The target is an AAA family ATPase from Actinomycetes, and the sequence shown may be just one domain of the protein. The site is a stretch of beta structure with flanking helices and loops, where exposed backbone lies beside hydrophobic side chains.

Target sequence: MLDPRWPARAVLEQAGGGAHGLLDAAALRTPVGRLSEGQRRRLDLAVTLAARPTTLLLDEPTNHLSARLVDELTAMVRDTSAAVVVATHDRQLLRDLADWPRLELGTAG

The binder, an 83-residue minibinder, starts as: SRREEVRETLARIEALRRRAEREGKPTLMAYLDAMREYYLAVLEGRPPNEVSPGEGGSSVLFAPNMTAENLDDIYRRLEELAA

The predicted pose of the binder on its target:
């Protein structure tokens, strides 16, 4: 983020565009410096996805996301051509990606 | 072909597993061992083994189209997660 006065949409488009579904229209018009902590975390995730990385590791990416936003994240990870690894205990994400290979780890903190 | 890609992915997993062993990174070795078991099952045409230590822990989901080329970057990212 180079300038906190840029609208979040402009930052996302500079990163490569796409992944707008993680932010609503009002947040996309909001200058980055005025975003809430939750909106900023979602912008950061959207920027990561928009960059179209070849690999993507998401560590508990749905913490504090609404069910609708988990749906949006799921669509985005299905649409990417990246090799994706998601570490999660979120039941909605696990259900929505039930067709993905899964490794279960023990209860470690 | 898909089978050729799986063999290449397995070969890379084994190389990275040897690297993780040399570097004394047991958590990373566990991730690589689990990925190895998944791709062995794919190559052998059998259902993947889903057994893991303990129930109710975190799950790791991974895209079924990982390639040998992408695994080096995944290794680095798993290193960060395990740290």
């Amino acid at each position: 983020m180079l300038d906190p006065r840029w609208p979040a949409r402009a930052v996302l488009e500079q990163a490569g565009g796409g992944a707008h579904g993680l932010l609503d229209a009002a947040a996309l018009r909001t200058p980055v410096g005025r975003l809430s902590e939750g909106q900023r975390r979602r912008l950061d995730l959207a920027v990561t996805l928009a960059a179209r990385p070849t690999t993507l590791l998401l560590d508990e990416p749905t913490n504090h996301l609404s069910a609708r936003l988990v749906d949006e994240l799921t669509a985005m990870v299905r649409d990417t051509s990246a090799a994706v690894v998601v570490a999660t205990h979120d039941r909605q994400l696990l259900r929505d990606l039930a067709d993905w290979p899964r490794l279960e780890l023990g209860t470690a903190g | 072909s898909r089978r050729e890609e799986v063999r290449e992915t397995l070969a890379r997993i084994e190389a990275l597993r040897r690297r993780a062993e040399r570097e004394g990174k047991p958590t990373l070795m566990a991730y690589l061992d689990a990925m190895r078991e998944y791709y062995l099952a794919v190559l052998e045409g059998r259902p993947p083994n889903e057994v893991s230590p303990g129930e109710g822990g975190s799950s790791v989901l991974f895209a079924p189209n990982m390639t040998a080329e992408n695994l080096d970057d995944i290794y680095r990212r798993l290193e960060e997660l395990a740290a």

At the outset, binder residues 59 to 62 form a strand that hydrogen bonds to the target's backbone at Val86 and Thr88 on one side, and at Pro101 and Leu103 on the other. The binder's second helix rests on the target's Pro101, Leu103 and Leu105, and its third on the target's Thr55, Leu57 and Val85.

All structures here are predicted, and every change in binding is a model's judgement of the interface, with no laboratory measurement behind it. Each round makes substitutions in the working design, the best so far, and is compared with it. Substituted residues always belong to the binder, and the residues they touch to the target.

## Round 1: Y38K/V60I/L61V/F62W

Tyr38 lies against Pro101. In the strand, Val60 touches Leu105, Leu61 sits among Leu94, Leu97, Trp100 and Arg102, and Phe62 meets Val85 and Pro101.

Predicted affinity is much lower, and the model cannot place the binder reliably. Reshaping three consecutive strand side chains may spoil the fit that supports backbone pairing, though no single substitution can be blamed.

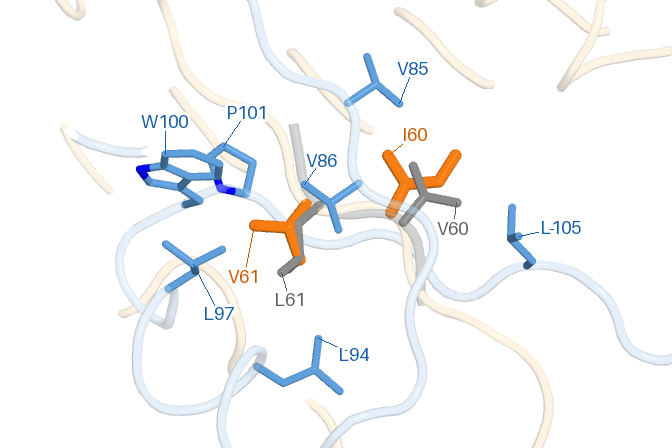
L61V and V60I near the target's Leu94, Leu97, Trp100 and Leu105, with old side chains gray, new ones orange and target residues blue. Each close-up shows one of several predicted models, with close polar atoms joined by dashes; only those that persist from model to model count as bonds in the text.

## Round 2: I74V

Ile74, in the third helix, packs against Thr55 and Val85.

Predicted affinity is higher, and this variant becomes the working design. Valine, one carbon smaller, only grazes Thr55, Ala83 and Val85, while the binder's Asp73 and Arg77 each lose an interaction with Thr55. The contacts do not explain the gain, although a smaller residue might let the helix settle more comfortably.

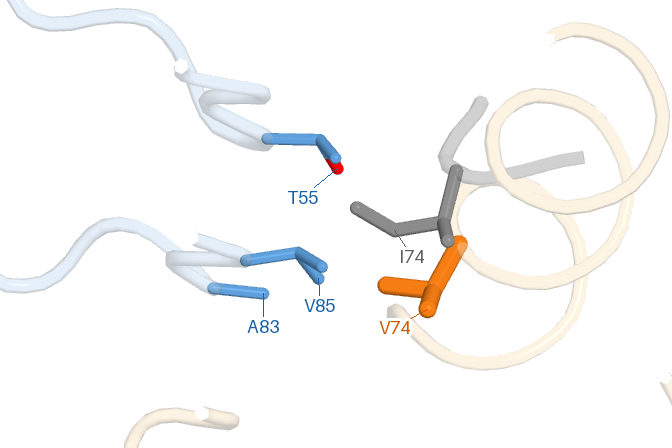
I74V beside the target's Thr55, Ala83 and Val85.

## Round 3: G57L/P64D/R77E/L81A

Gly57 skims Thr88, His89, Gly106 and Thr107, and Pro64 rests on Trp100. Arg77 touches Thr55, and Leu81 touches the target's Leu57.

Together the substitutions give lower predicted affinity. The new leucine makes only faint contact, and Asp64 brings a negative charge near the target's Asp99. Glu77 still packs, but Ala81 hardly reaches the target's Leu57, and the binder's Asp73 loses its hydrogen bond to Thr55. Repulsion and thinner packing are both plausible causes.

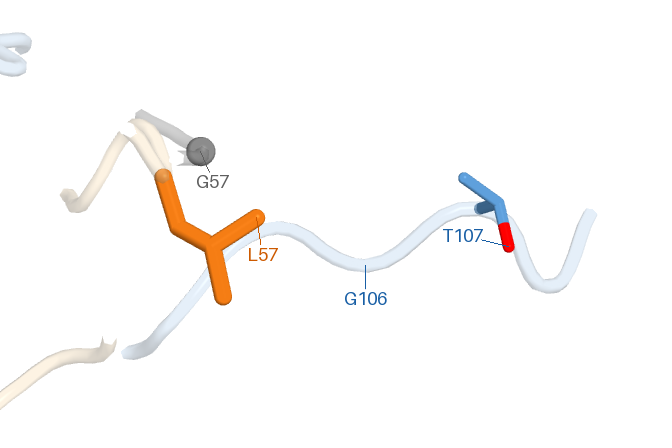
G57L with the target's Gly106 and Thr107.

## Round 4: L61F/V74Q

Leu61 occupies the largely hydrophobic pocket formed by Leu94, Leu97, Trp100 and Arg102. Val74 lightly touches Thr55, Ala83 and Val85.

The result is far lower predicted affinity, with no dependable model of the complex. Phenylalanine may be too bulky for the pocket, or glutamine too long and polar for its mostly nonpolar surroundings.

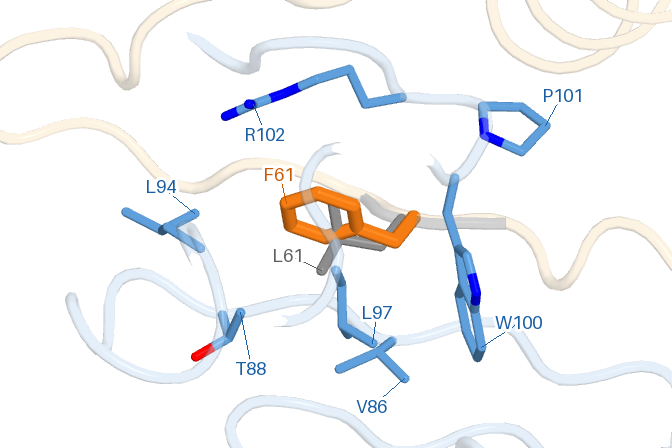
L61F among the target's Leu94, Leu97, Trp100 and Arg102.

## Round 5: M66I

Met66, in the loop after the strand, packs against Ala83.

With this one substitution, predicted affinity is lower. Isoleucine only brushes Ala83. It is shorter than methionine and branches near the backbone, so it probably reaches the target less easily in this design.

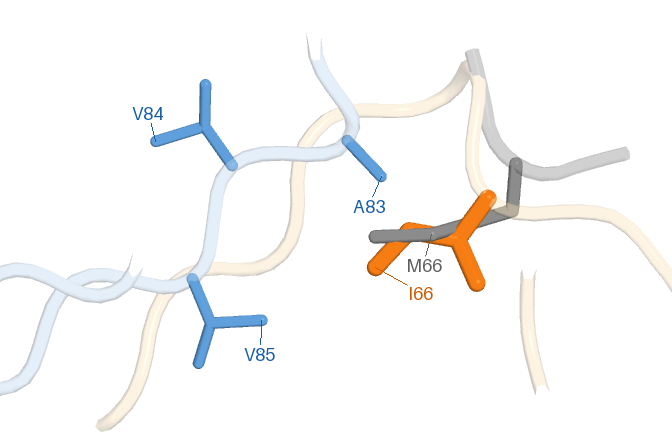
M66I next to the target's Ala83, Val84 and Val85.

## Round 6: S58P/S59D/A63L/L78I

Ser58 hydrogen bonds to the target's Glu60 and pairs with the backbone of Leu105, while Ser59 pairs with Thr88. Ala63 pairs with Val84 and nestles against it and Trp100. Leu78 just reaches Val85.

Predicted affinity is much lower, and the binder's position becomes uncertain. Proline has no backbone NH to donate, which could disturb pairing at the strand's entrance. A new charge at 59 or extra bulk at 63 could also contribute.

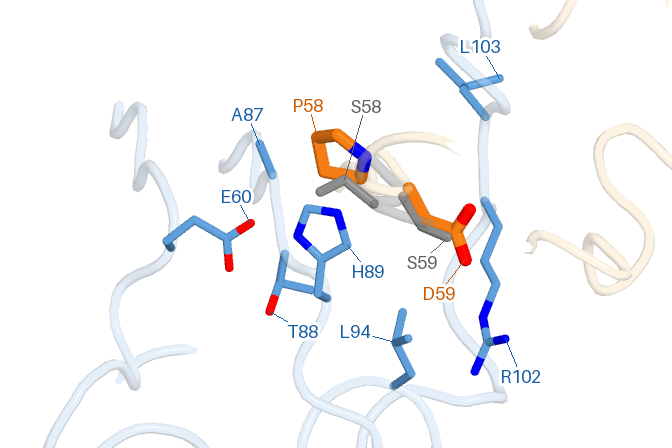
S59D and S58P near the target's Glu60, Thr88, His89 and Arg102.

## Round 7: V51E/S58I/F62V/P64W

Val51 grazes Arg102, and Ser58 bonds to the target's Glu60 and Leu105. Phe62 covers Val85 and Pro101, and Pro64 lies on Trp100.

This combination leaves predicted affinity far lower and yields no trustworthy structure. Isoleucine lacks serine's hydroxyl, valine covers less surface than phenylalanine, and tryptophan needs much more room than proline. Any of these might unseat the strand.

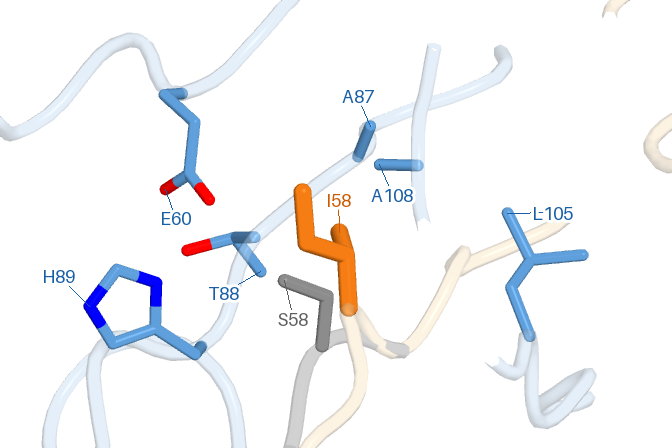
S58I with the target's Glu60, Thr88, His89 and Leu105.

## Round 8: G54R/L81F

Gly54, in the loop before the strand, hydrogen bonds through its backbone to Glu104. Leu81 packs on the target's Leu57.

The pair has higher predicted affinity, and both substitutions enter the working design. Arg54 keeps the backbone bond and adds a salt bridge to Glu104. Phe81 spreads across the target's Leu57, Asp59 and Ala87, while the binder's Leu61 loses touch with Trp100. Either the complementary charge or the broader packing could account for the gain.

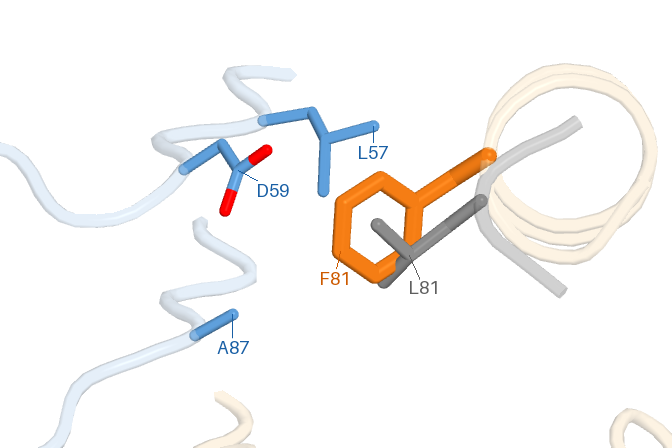
L81F against the target's Leu57, Asp59 and Ala87.

## Round 9: P53L/F62M/P64A/F81L

Pro53 rests on Leu94 and Arg102, Phe62 on Val85 and Pro101, and Pro64 on Trp100. Phe81 contacts the target's Leu57, Asp59 and Ala87.

Predicted affinity comes out much lower. In the model, the strand slips by one residue: the binder's Val60 now pairs with Thr88, Met62 with Val86, and Ala64 with Val84. Met62 takes over the pocket at Leu94 and Leu97, and the binder's Ser58 lets go of Leu105. Leu53 no longer packs on Leu94, nor Leu81 on Ala87. The slip suggests that Phe62 and the prolines may help hold the strand in register.

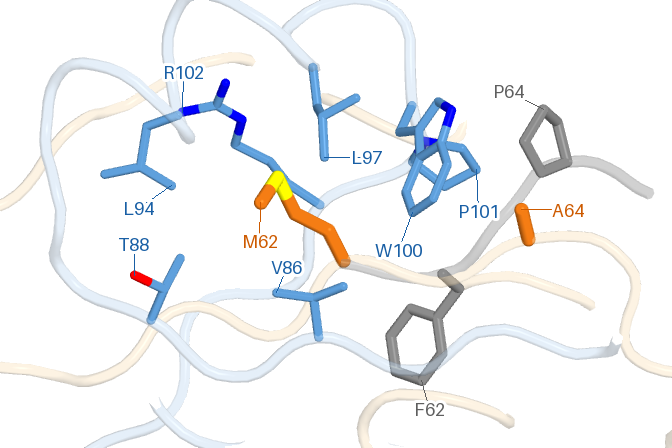
F62M and P64A near the target's Val86, Leu94, Leu97 and Trp100.

## Round 10: A63G/M66I

Ala63 pairs with the backbone of Val84 and packs against Val84 and Trp100. Met66 touches Ala83.

Here predicted affinity is lower. Gly63 keeps the backbone bond but loses the packing, and Ile66 contacts Ala83. The binder's Asn65 gains contacts with the target's Thr80 and Ser81, while the loop before the strand loosens from Arg102. The missing methyl group may matter, but M66I was also unfavorable alone.

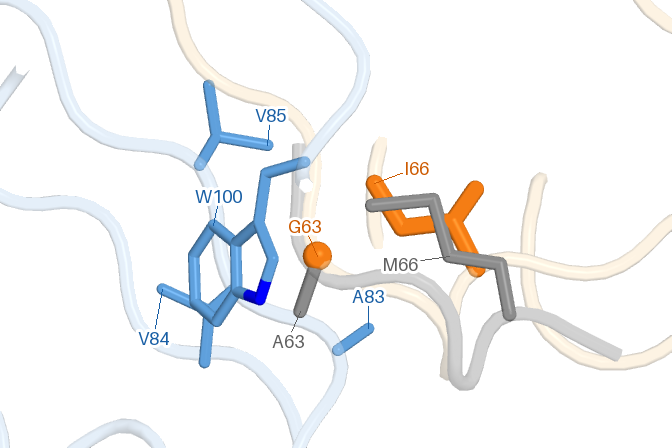
A63G and M66I beside the target's Ala83, Val84 and Trp100.

## Round 11: S52E/G57S/M66I/F81L

Ser52 lies at the fringe of Arg102 and Glu104, and Gly57 skims Thr88, His89, Leu94 and Thr107. Met66 packs on Ala83, and Phe81 on the target's Leu57, Asp59 and Ala87.

Predicted affinity is higher, so all four substitutions are carried forward. Ser57 hydrogen bonds to Glu104 and packs against it and Thr107. Glu52 sits near the positive Arg91 and Arg95, with little direct contact. Ile66 touches Ala83, and Leu81 keeps only the target's Leu57.

The loop substitutions at 52 and 57 are the likeliest source of the gain, though neither is isolated. Ile66 may simply be a passenger, showing that a favorable combination can include a substitution that fared poorly alone.

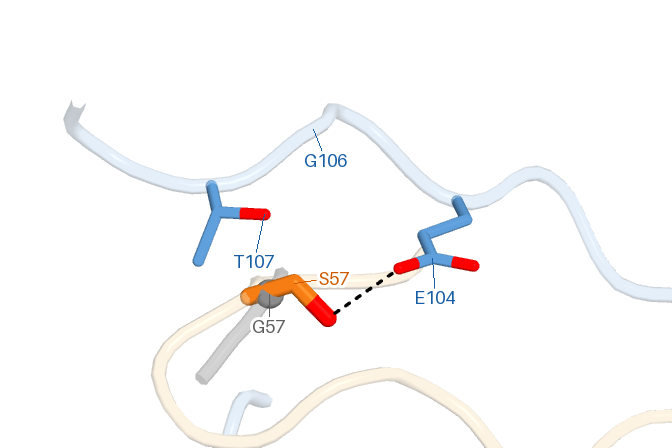
G57S with the target's Glu104, Gly106 and Thr107.

## Round 12: S59G

Ser59 pairs with the backbone of Thr88 and packs against Arg102.

Removing its side chain gives lower predicted affinity. The backbone bond survives, but the Arg102 contact disappears. Glycine's flexibility also makes it a poor strand former, which may add to the cost.

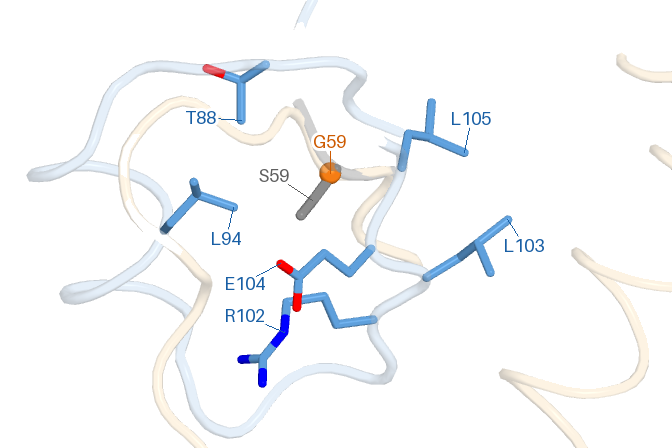
S59G among the target's Thr88, Arg102 and Leu103.

## Round 13: E55D/A63I

The binder's Glu55 has only glancing contact with Arg91 and Thr107. Ala63 fits against Val84 and Trp100.

Predicted affinity is far lower, and no convincing arrangement of the complex emerges. Since E55D keeps the charge at a peripheral position, crowding by Ile63 is the stronger suspect. Leucine and glycine at 63 also appeared in unfavorable variants, consistent with an alanine-sized space.

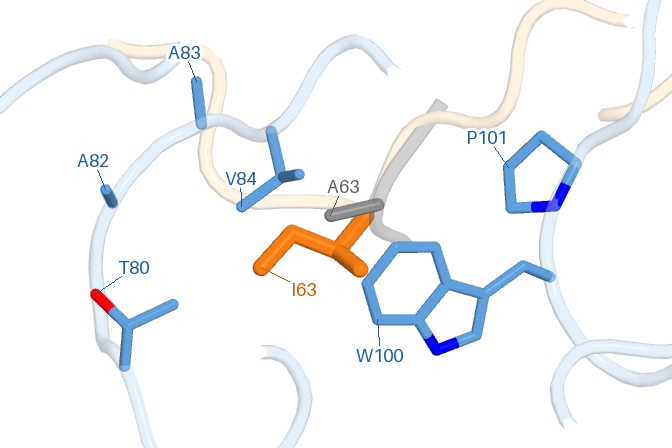
A63I near the target's Val84, Trp100 and Pro101.

## Round 14: N49Q

Asn49 hydrogen bonds to the backbone of Ala98 and Trp100 and packs against Arg102.

One extra methylene makes predicted affinity much lower. Gln49 loses those bonds and merely brushes Ala98. The loop rearranges too: the binder's Glu50 meets Ala98 and Asp99, its Pro53 moves from Arg102 to Arg95, and its Arg54 loses the backbone bond to Glu104. Asparagine's exact reach seems to anchor the whole loop.

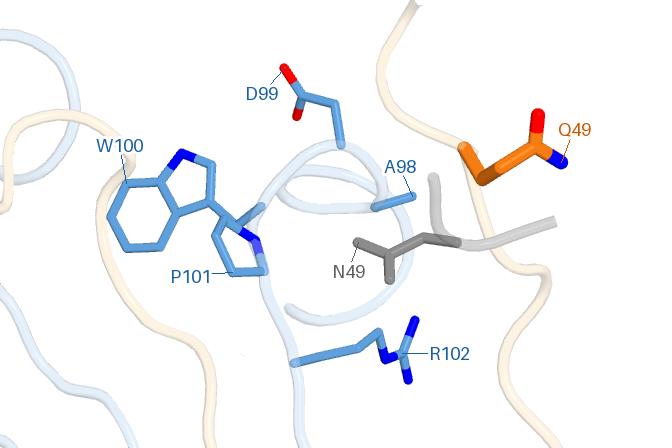
N49Q beside the target's Ala98, Trp100 and Arg102.

## Round 15: E52K/R77D

Glu52 lies loosely by Arg91 and Arg95. Arg77 hydrogen bonds to the backbone of the target's Thr55 and packs on Thr55 and Leu57.

With both charges reversed, predicted affinity is far lower. Lys52 shifts toward Arg102 and Glu104, and the binder's Arg54 loses its salt bridge. Asp77 bonds to Thr55 but gives up the packing, and the binder's Asp73 loses its own bond to Thr55. Lysine may be unwelcome near the target's arginines, and aspartate is probably too short to replace arginine.

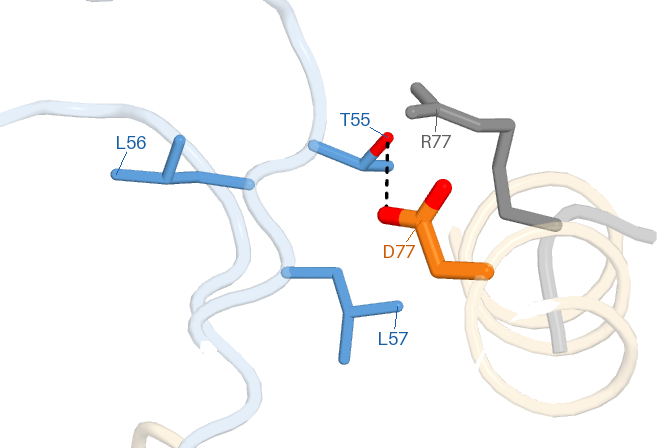
R77D with the target's Thr55, Leu56 and Leu57.

## Round 16: Y31I/S58Y/S59W/R77A

Tyr31 packs on Leu103. Ser58 pairs with and touches Leu105, while Ser59 pairs with Thr88 and touches Arg102. Arg77 holds the target's Thr55 and Leu57.

Much lower predicted affinity follows, although the new aromatics make extensive contact. Tyr58 bonds to the target's Asp59 and reaches its Glu60, Ala87 and His89, while Trp59 spans Leu94 and Arg102 through Glu104. Meanwhile, the binder's Arg54 and Ser57 lose hydrogen bonds to Glu104, Ile31 scarcely meets Leu103, and Ala77 leaves Thr55. The added bulk may displace polar interactions worth more than the new packing.

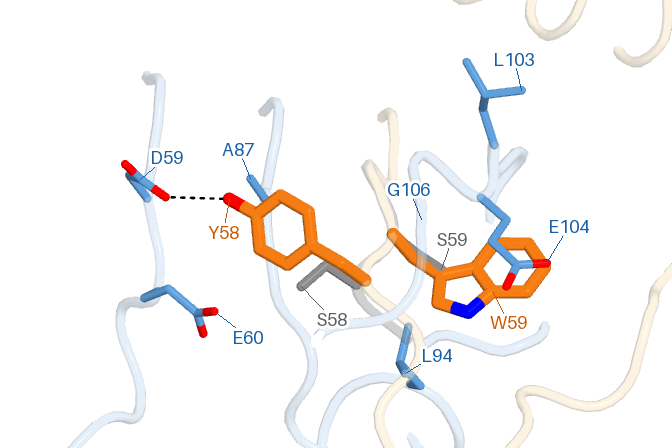
S58Y and S59W among the target's Asp59, Glu60, Leu94 and Glu104.

## What the target wants

The best design overall comes from round 11. It differs from the start by S52E/G54R/G57S/M66I/I74V and has much higher predicted affinity, with a confidently modelled interface.

Final sequence: SRREEVRETLARIEALRRRAEREGKPTLMAYLDAMREYYLAVLEGRPPNEVEPREGSSSVLFAPNITAENLDDVYRRLEELAA

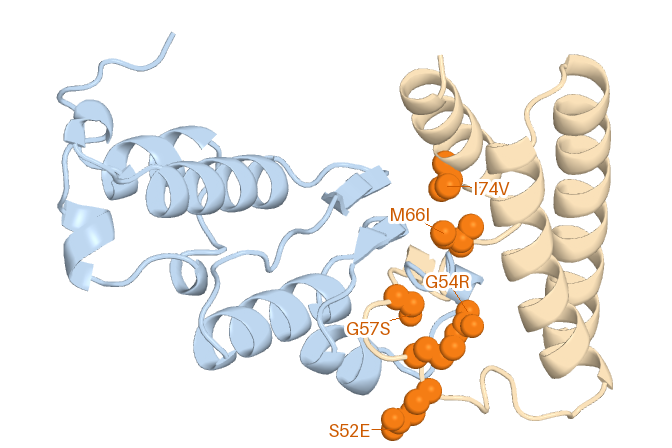
The final complex, with the target pale blue, the binder pale orange and side chains that differ from the start as orange spheres.

The predictions favor a binder strand held in register between the target's Val84 to Thr88 and Pro101 to Leu105 segments. It does best with serines at 58 and 59, Val60 on Leu105, Leu61 against Leu94 and Leu97, and Phe62 over Val85 and Pro101, followed by Ala63 and Pro64 at Trp100. Most of these preferences rest on combined substitutions and so are tentative.

In the preceding loop, the predictions favor precisely placed polar groups: Asn49 for the target's backbone, Arg54 and Ser57 for Glu104, and perhaps an acid at 52. On the binder's helices, they favor keeping Tyr31 on Leu103 and Tyr38 on Pro101, with a small valine at 74, Asp73 and Arg77 at the target's Thr55, and a sizeable hydrophobic residue at 81 over the target's Leu57.

The changes to avoid, by these predictions, are lengthening Asn49, putting glycine at 59, crowding 58, 59 or 63, resizing Leu61 or Phe62, shortening Arg77, and placing an acid at 64 beside the target's Asp99.